Side-chain replacements in an antibody Fv against LolB

A lone tyrosine sits on a β-strand of the target, the outer-membrane lipoprotein LolB from Acidovorax, on a surface it shares with glutamates and leucines. The sequence shown may be a single domain of the protein.

Target: MVAKPERPYWSGRLALQMEEESAQSFSALFELEGSEDQGELILLSPLGNTLGKLKWSSEGATLQTGQQEQTSHSLDALLAQVTGEAIPIKAIFDWLRGIETNAAGWVADLSALSQGRITAQRSDPKPKAILRIAFTH

Starting antibody: VH: QITLKESGPTLVKPTQTLTLTCTVSGFSLTSYNVNWIRQPPGKALEWLGVIVLRLLVLYNAAFMSRLTITKDNSKNQVVLTMNNMDPVDTATYYCARTDSIYDSNAFDYWGQGTLVTVSS VL: DIQMTQSPSSLSASVGDRVTITCKASQDISKYLAWYQQKPGKAPKLLIYDASTRFTGVPDRFSGSGYGTDFTFTISSLQPEDIATYFCQQGNSLPLTFGQGTKLEIK

The predicted pose of the binder on its target:
Amino acid sequence: MVAKPERPYWSGRLALQMEEESAQSFSALFELEGSEDQGELILLSPLGNTLGKLKWSSEGATLQTGQQEQTSHSLDALLAQVTGEAIPIKAIFDWLRGIETNAAGWVADLSALSQGRITAQRSDPKPKAILRIAFTH
Amino acid sequence: QITLKESGPTLVKPTQTLTLTCTVSGFSLTSYNVNWIRQPPGKALEWLGVIVLRLLVLYNAAFMSRLTITKDNSKNQVVLTMNNMDPVDTATYYCARTDSIYDSNAFDYWGQGTLVTVSS
Amino acid sequence: DIQMTQSPSSLSASVGDRVTITCKASQDISKYLAWYQQKPGKAPKLLIYDASTRFTGVPDRFSGSGYGTDFTFTISSLQPEDIATYFCQQGNSLPLTFGQGTKLEIK
Repeated sequence: MVAKPERPYWSGRLALQMEEESAQSFSALFELEGSEDQGELILLSPLGNTLGKLKWSSEGATLQTGQQEQTSHSLDALLAQVTGEAIPIKAIFDWLRGIETNAAGWVADLSALSQGRITAQRSDPKPKAILRIAFTH
Repeated sequence: QITLKESGPTLVKPTQTLTLTCTVSGFSLTSYNVNWIRQPPGKALEWLGVIVLRLLVLYNAAFMSRLTITKDNSKNQVVLTMNNMDPVDTATYYCARTDSIYDSNAFDYWGQGTLVTVSS
Repeated sequence: DIQMTQSPSSLSASVGDRVTITCKASQDISKYLAWYQQKPGKAPKLLIYDASTRFTGVPDRFSGSGYGTDFTFTISSLQPEDIATYFCQQGNSLPLTFGQGTKLEIK
């Protein structure tokens, strides 16, 4: 008997790359549950070590890294602090659901969505950024 | 006191499915990851996989087509299922933990191990 | 896969001797090398992690050194209770891999 999540759930790999400085890339394993309004994201190294746990709700957002915790009033604000980029969280959830939403200069390629892959690019403002997601659910 | 203990059958026939349970005590499955490792008689240890999240498991590619690892945090249990057993799979099977945060990936505590013999 | 090669495969030594075992990784593994002791019929016990850090409760006669591909494990003064097989393990890359072991006996 296997318990299923009662909320939407995705897991897999993600990578964020800044094209003008190829050495500035980030990759992680992830587990994502919930929605843009309430949810949880767990990021792990490729070897399965916990990099961070991110939780959000109408009450705010928290990031736990090791034994440290950061709090912000919203998920968007917290993501900007951590990544240095304006990551459009609603658009990411839309893309995972198969909805082609444009936001904040990000454009997604959903042509491989049936194979569990998303590629999104932001060309303006610079530097150019590419987000790649490979997932199962 | 930190403990891990493997339980399950010690004799399995070829083609059958092996199910082993690792029961843990003295630590949280949210802070430490449980790995499965086996040791064929007289041979080196082989890492099989680690469950890192409820539904996220990292498998040794050599075994991944036959392995399933699950966990139940409420029962403090991690379960290994290995399909299509063969006599070459005869080994002592261990569960062992790694720290979920530190990147050392060393196994600080091990179960006592259970010998699984695969023969007709 | 990263292969871990130990040397020697077996050795005999007297109580009080200094014992040295080496482990070579087929690729750079940084500091992520652990050493274990395993007695017959028993589970391995962690002695050293991160190449040189002793695990809690491990006597100071056990030590390790190395970085990258070449690692050394040393018992400074062999005791009767140190009869066991010793092996290394890399924690740098999946799959995690182990050396074949070094069987240590007392003369």

All structures and effects on binding here are computed, not measured. Antibody residues carry H: for the heavy chain or L: for the light chain, and target residues have no prefix. Numbering runs sequentially along each chain. Each candidate is made from and compared with the working design, the best so far.

1. Problem: The starting antibody has no reliably modelled position on LolB, so its contacts are unknown. What does H:L53T in CDR-H2 do? Solution: Predicted affinity decreases. Threonine is smaller and more polar than leucine, but the complex remains too uncertain to show why that matters.

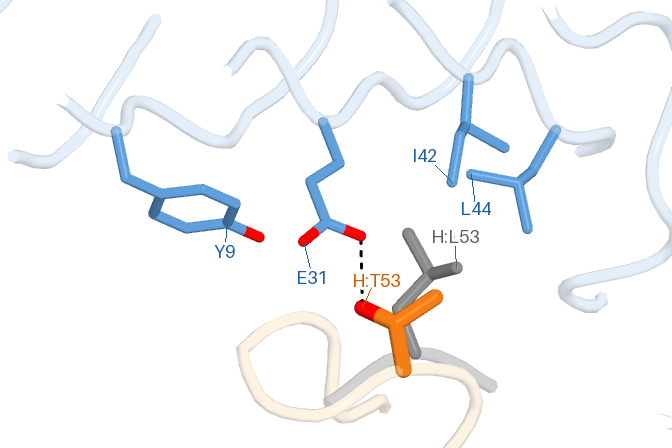
H:L53T is shown with the old side chain in gray, the new one in orange, and target residues Y9, E31, I42 and L44 in blue. Here and below, any dashes link polar atoms that lie close in one sampled model; some don't hold up in repeat predictions, and the text doesn't count them.

2. Problem: H:L55K/H:N105V adds a positive charge to CDR-H2 and removes an amide from CDR-H3. How does it compare? Solution: This candidate is expected to be a weaker binder. It has no dependable contacts, and either replacement could be responsible.

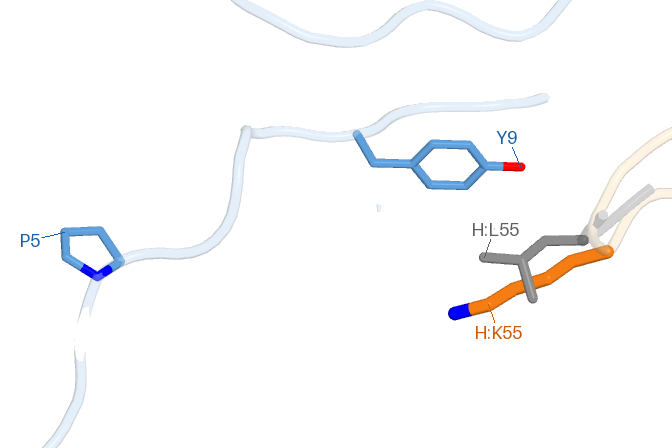
H:L55K appears with target residues P5 and Y9.

3. Problem: H:A106P/L:N92F puts a proline in CDR-H3 and an aromatic ring in CDR-L3. What follows? Solution: Predicted affinity is lower. The antibody's placement is still unresolved, so contacts offer no explanation.

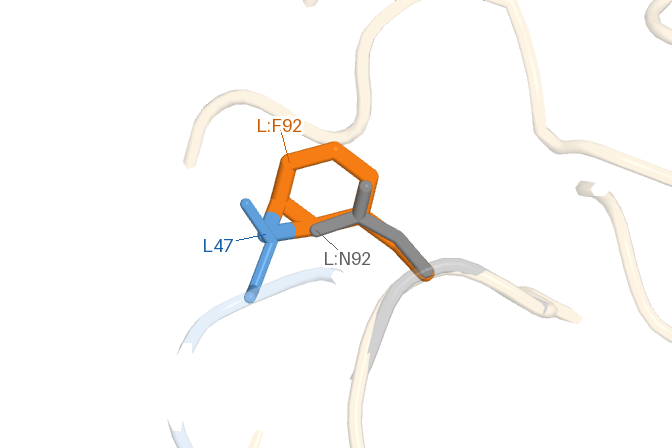
L:N92F is shown with target residue L47, the old binder overlaid on the new pose.

4. Problem: H:V52L/H:N105G lengthens a CDR-H2 side chain and deletes one in CDR-H3. Which way does the prediction move? Solution: The pair is expected to reduce affinity. Glycine may loosen its loop, though there is no trustworthy complex to support that idea.

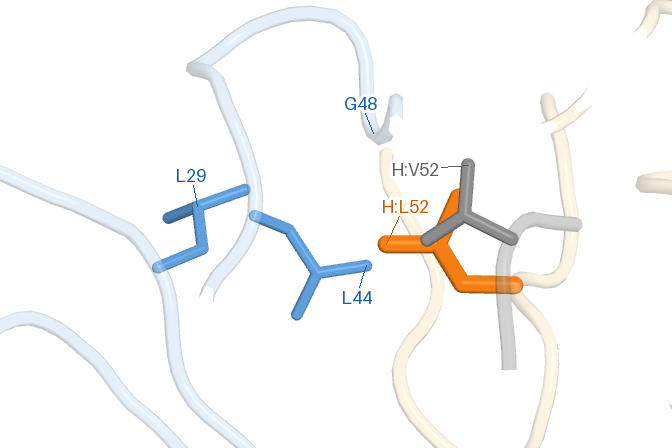
H:V52L is drawn with target residues L29, L44 and G48.

5. Problem: H:L56V/H:L58M exchanges two CDR-H2 leucines for other hydrophobic residues. What is the effect? Solution: Predicted affinity decreases, and the start remains the working design. Side-chain shape may matter, but no reliable contacts show how.

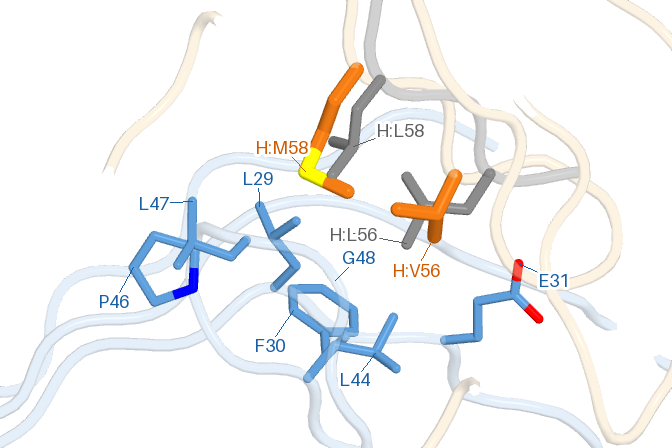
H:L56V/H:L58M appears with target residues including L29, E31, L44 and L47.

6. Problem: H:S100P/H:I101Q alters two CDR-H3 neighbours, neither with known contacts. How does the candidate fare? Solution: Predicted affinity increases greatly, and this becomes the working design. The complex is now well defined, with a hydrogen bond between the backbones of H:P100 and target T50, while H:Q101 has no consistent partner. Proline restricts backbone rotation and may hold the loop in a shape that meets T50, although the two replacements cannot be credited separately.

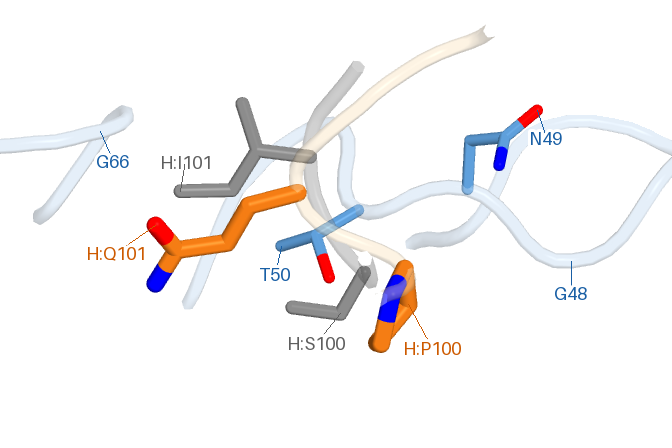
H:S100P/H:I101Q is shown with target residues G48, N49, T50 and G66.

7. Problem: H:P100 bonds to the T50 backbone, and L:L94 in CDR-L3 rests against L47. What does H:P100T/L:L94V do? Solution: It is predicted to destabilize the complex severely, and the antibody can no longer be placed reliably. Threonine may free the loop, and the shorter valine may fall short of L47. Either could account for the loss.

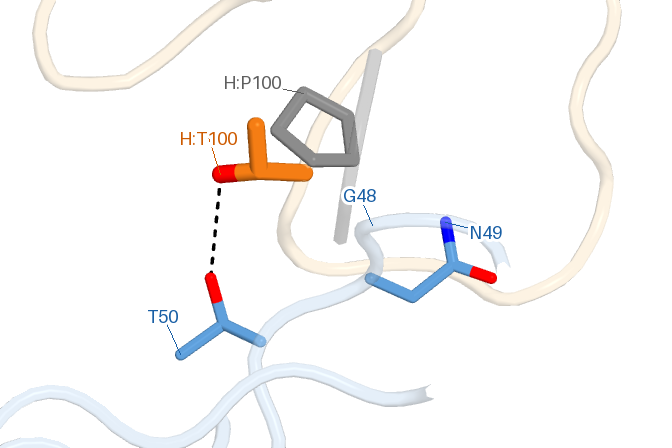
H:P100T appears with target residues G48, N49 and T50.

8. Problem: In CDR-H2, H:V52 lies against L44 and G48, and H:L55 against the tyrosine, Y9. What happens with H:V52F/H:L55R? Solution: Predicted affinity is far lower, with no well-defined complex. The phenyl ring may crowd the target, or the charged arginine may be a poor substitute for leucine beside Y9.

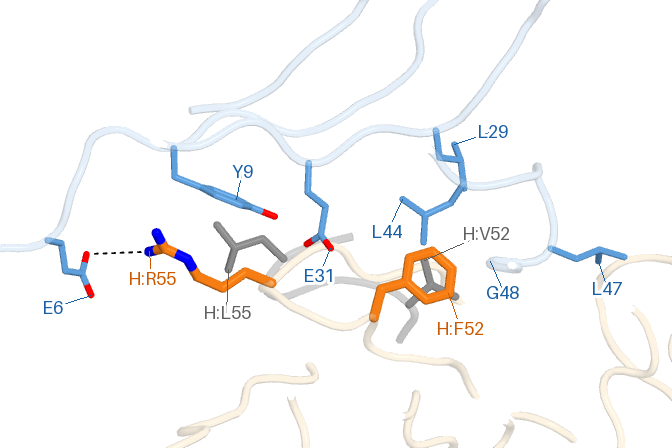
H:V52F/H:L55R is drawn with target residues including Y9, E31, L44 and G48.

9. Problem: H:V52Y/L:L94I replaces the valine touching L44 and G48 and the leucine touching L47. How does it compare? Solution: The candidate is expected to be a much weaker binder, and its placement is uncertain. Tyrosine may be too bulky for the space, but the different branching of isoleucine could also contribute.

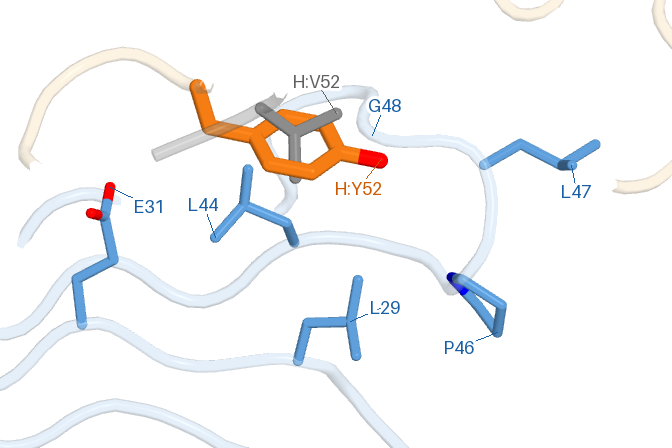
H:V52Y appears with target residues including L29, E31, L44 and G48.

10. Problem: H:V52A removes two methyl groups from the side chain that meets L44 and G48. What is the result? Solution: Predicted affinity is higher, and the replacement joins the working design. H:A52 only grazes E31 and L44, and H:L53 loses its packing against F30, E31 and L44. In exchange, H:N33 in CDR-H1 gains a hydrogen bond to the G48 backbone, and the H:L55 backbone gains bonds to Y9 and E31. The smaller residue probably lets the loops settle into better hydrogen-bonding positions, which fits the losses in every candidate that enlarged it.

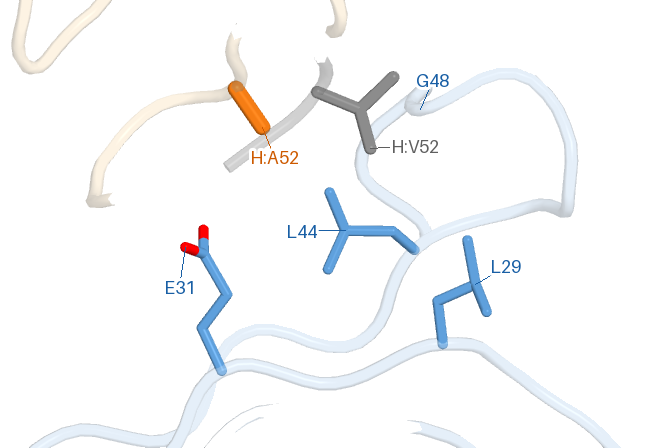
H:V52A is shown with target residues L29, E31, L44 and G48.

11. Problem: H:Q101 now brushes Q64, G66 and Q67. What does H:Q101L do? Solution: It is expected to reduce affinity. Leucine packs against T50 and G66, so the added contact does not explain the result. This polar patch may simply suit an amide better than a hydrocarbon.

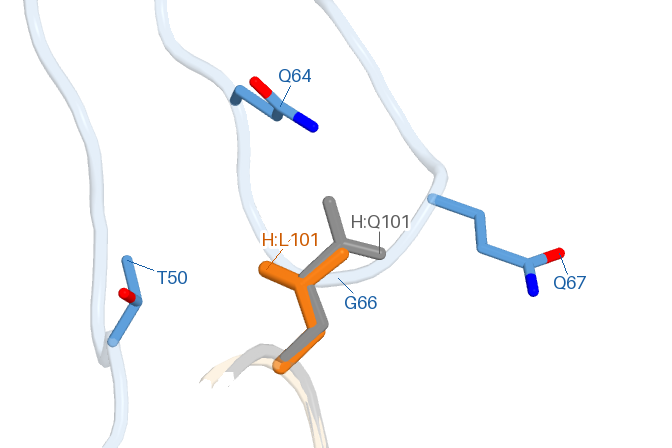
H:Q101L appears with target residues T50, Q64, G66 and Q67.

12. Problem: H:N105 forms a hydrogen bond with N49. How does H:N105S fare? Solution: Predicted affinity is essentially unchanged, and the working design keeps asparagine. Serine makes only glancing contact with L47 and N49. The H:D103 backbone gains a hydrogen bond to N49, while H:Y102 loses its bond to Q67, so the rearranged contacts may roughly balance.

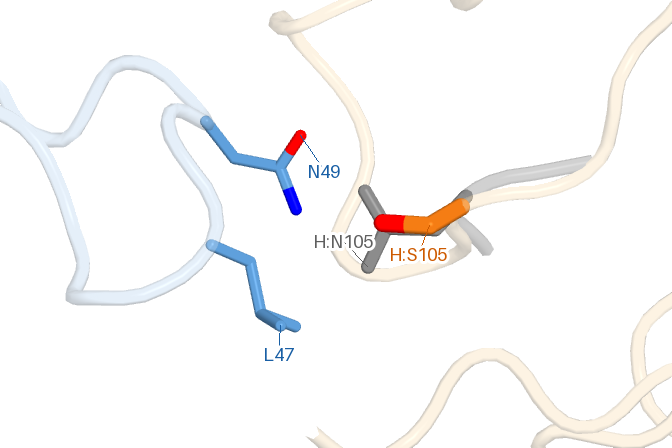
H:N105S is drawn with target residues L47 and N49.

13. Problem: H:L55 rests on P5 and Y9, its backbone bonded to Y9 and E31, while H:N105 bonds to N49. What follows from H:L55E/H:N105F? Solution: Predicted affinity decreases sharply, and no dependable complex emerges. Glutamate may give up hydrophobic packing and be repelled by E31, while phenylalanine may not fit beside N49. Every charged residue tried in place of H:L55 has accompanied a loss, but always alongside another replacement.

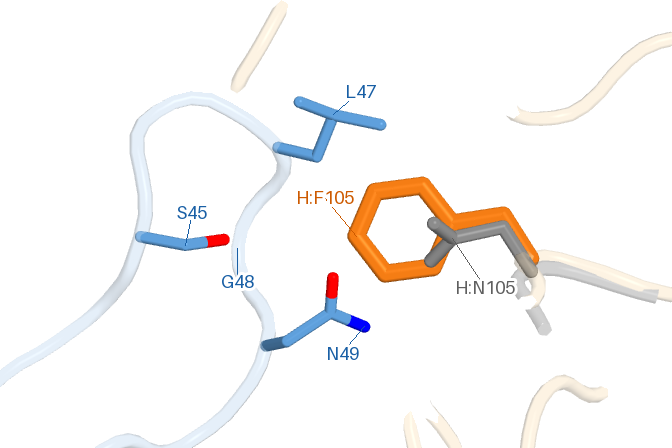
H:N105F is shown with target residues S45, L47, G48 and N49, the candidate overlaid on the earlier design's pose.

14. Problem: H:L56 packs against L29 and E31, and its backbone forms hydrogen bonds with Y9 and E31. What is the effect of H:L56R? Solution: This single replacement is predicted to destabilize the complex greatly, leaving its arrangement unresolved. Arginine could in principle pair with E31, but its long, charged side chain probably disrupts the packing on L29 and the neighbouring backbone bonds.

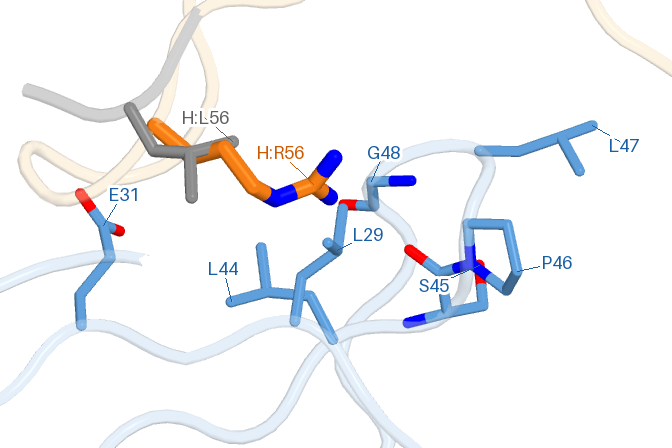
H:L56R appears with target residues including L29, E31 and L44, the candidate overlaid on the earlier design's pose.

15. Problem: L:L94 lies against L47. What does L:L94D do? Solution: Predicted affinity is much lower. Aspartate scarcely reaches L47, and new packing of H:N105 on that residue does not compensate. The likely cost is the loss of a leucine-to-leucine contact, together with a charge placed beside a nonpolar side chain.

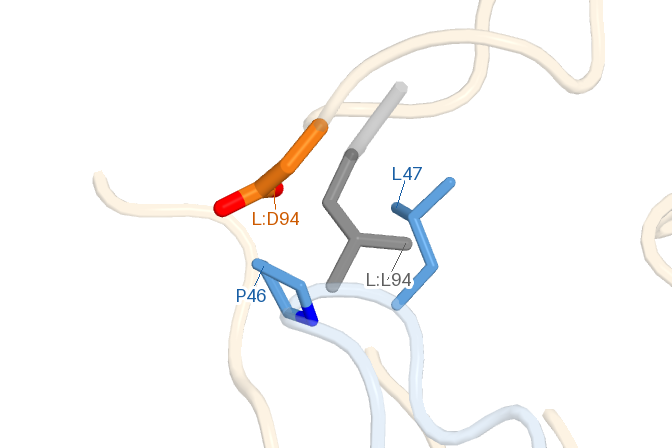
L:L94D is drawn with target residues P46 and L47.

The best design overall is candidate 10, which carries H:V52A/H:S100P/H:I101Q. Its complex is modelled with confidence, and its predicted affinity is far higher than that of the start.

Final antibody: VH: QITLKESGPTLVKPTQTLTLTCTVSGFSLTSYNVNWIRQPPGKALEWLGVIALRLLVLYNAAFMSRLTITKDNSKNQVVLTMNNMDPVDTATYYCARTDPQYDSNAFDYWGQGTLVTVSS VL: DIQMTQSPSSLSASVGDRVTITCKASQDISKYLAWYQQKPGKAPKLLIYDASTRFTGVPDRFSGSGYGTDFTFTISSLQPEDIATYFCQQGNSLPLTFGQGTKLEIK

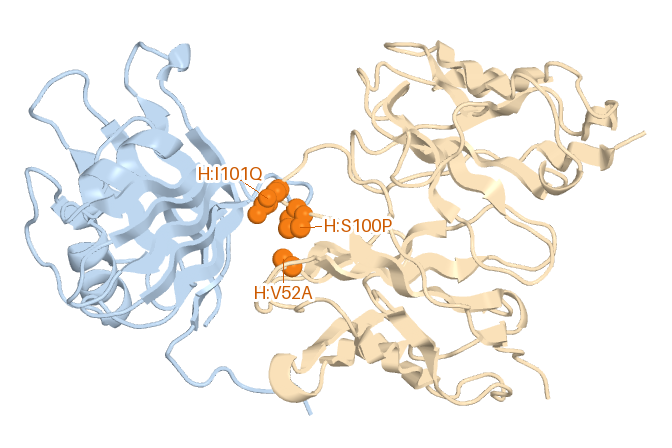
The whole final complex is shown with the target in pale blue, the binder in pale orange, and side chains that differ from the start as orange spheres.

Along the target's strands, the predictions favor a largely hydrophobic CDR-H2 whose backbone can form hydrogen bonds with Y9 and E31. H:L53 meets I42, H:L55 covers P5 and Y9, H:L56 rests on L29 and E31, and H:L58 spans L29 and L47. H:R54 adds salt bridges to E33 and E40, though it is never varied. A small side chain, as in H:A52, appears to let this loop seat well.

At the target loop running from L47 to T50, the predictions favor leucine at L:94 against L47, and the H:P100/H:Q101 pair, with proline bonded to the T50 backbone and glutamine preferred over leucine. H:N33, H:Y102 and H:N105 supply further hydrogen bonds, and serine serves about as well at H:105. The clearest things to avoid are arginine at H:56 and aspartate at L:94. Larger residues at H:52, charge at H:55 and loss of the H:100 proline also look unfavorable, though that evidence comes from paired replacements.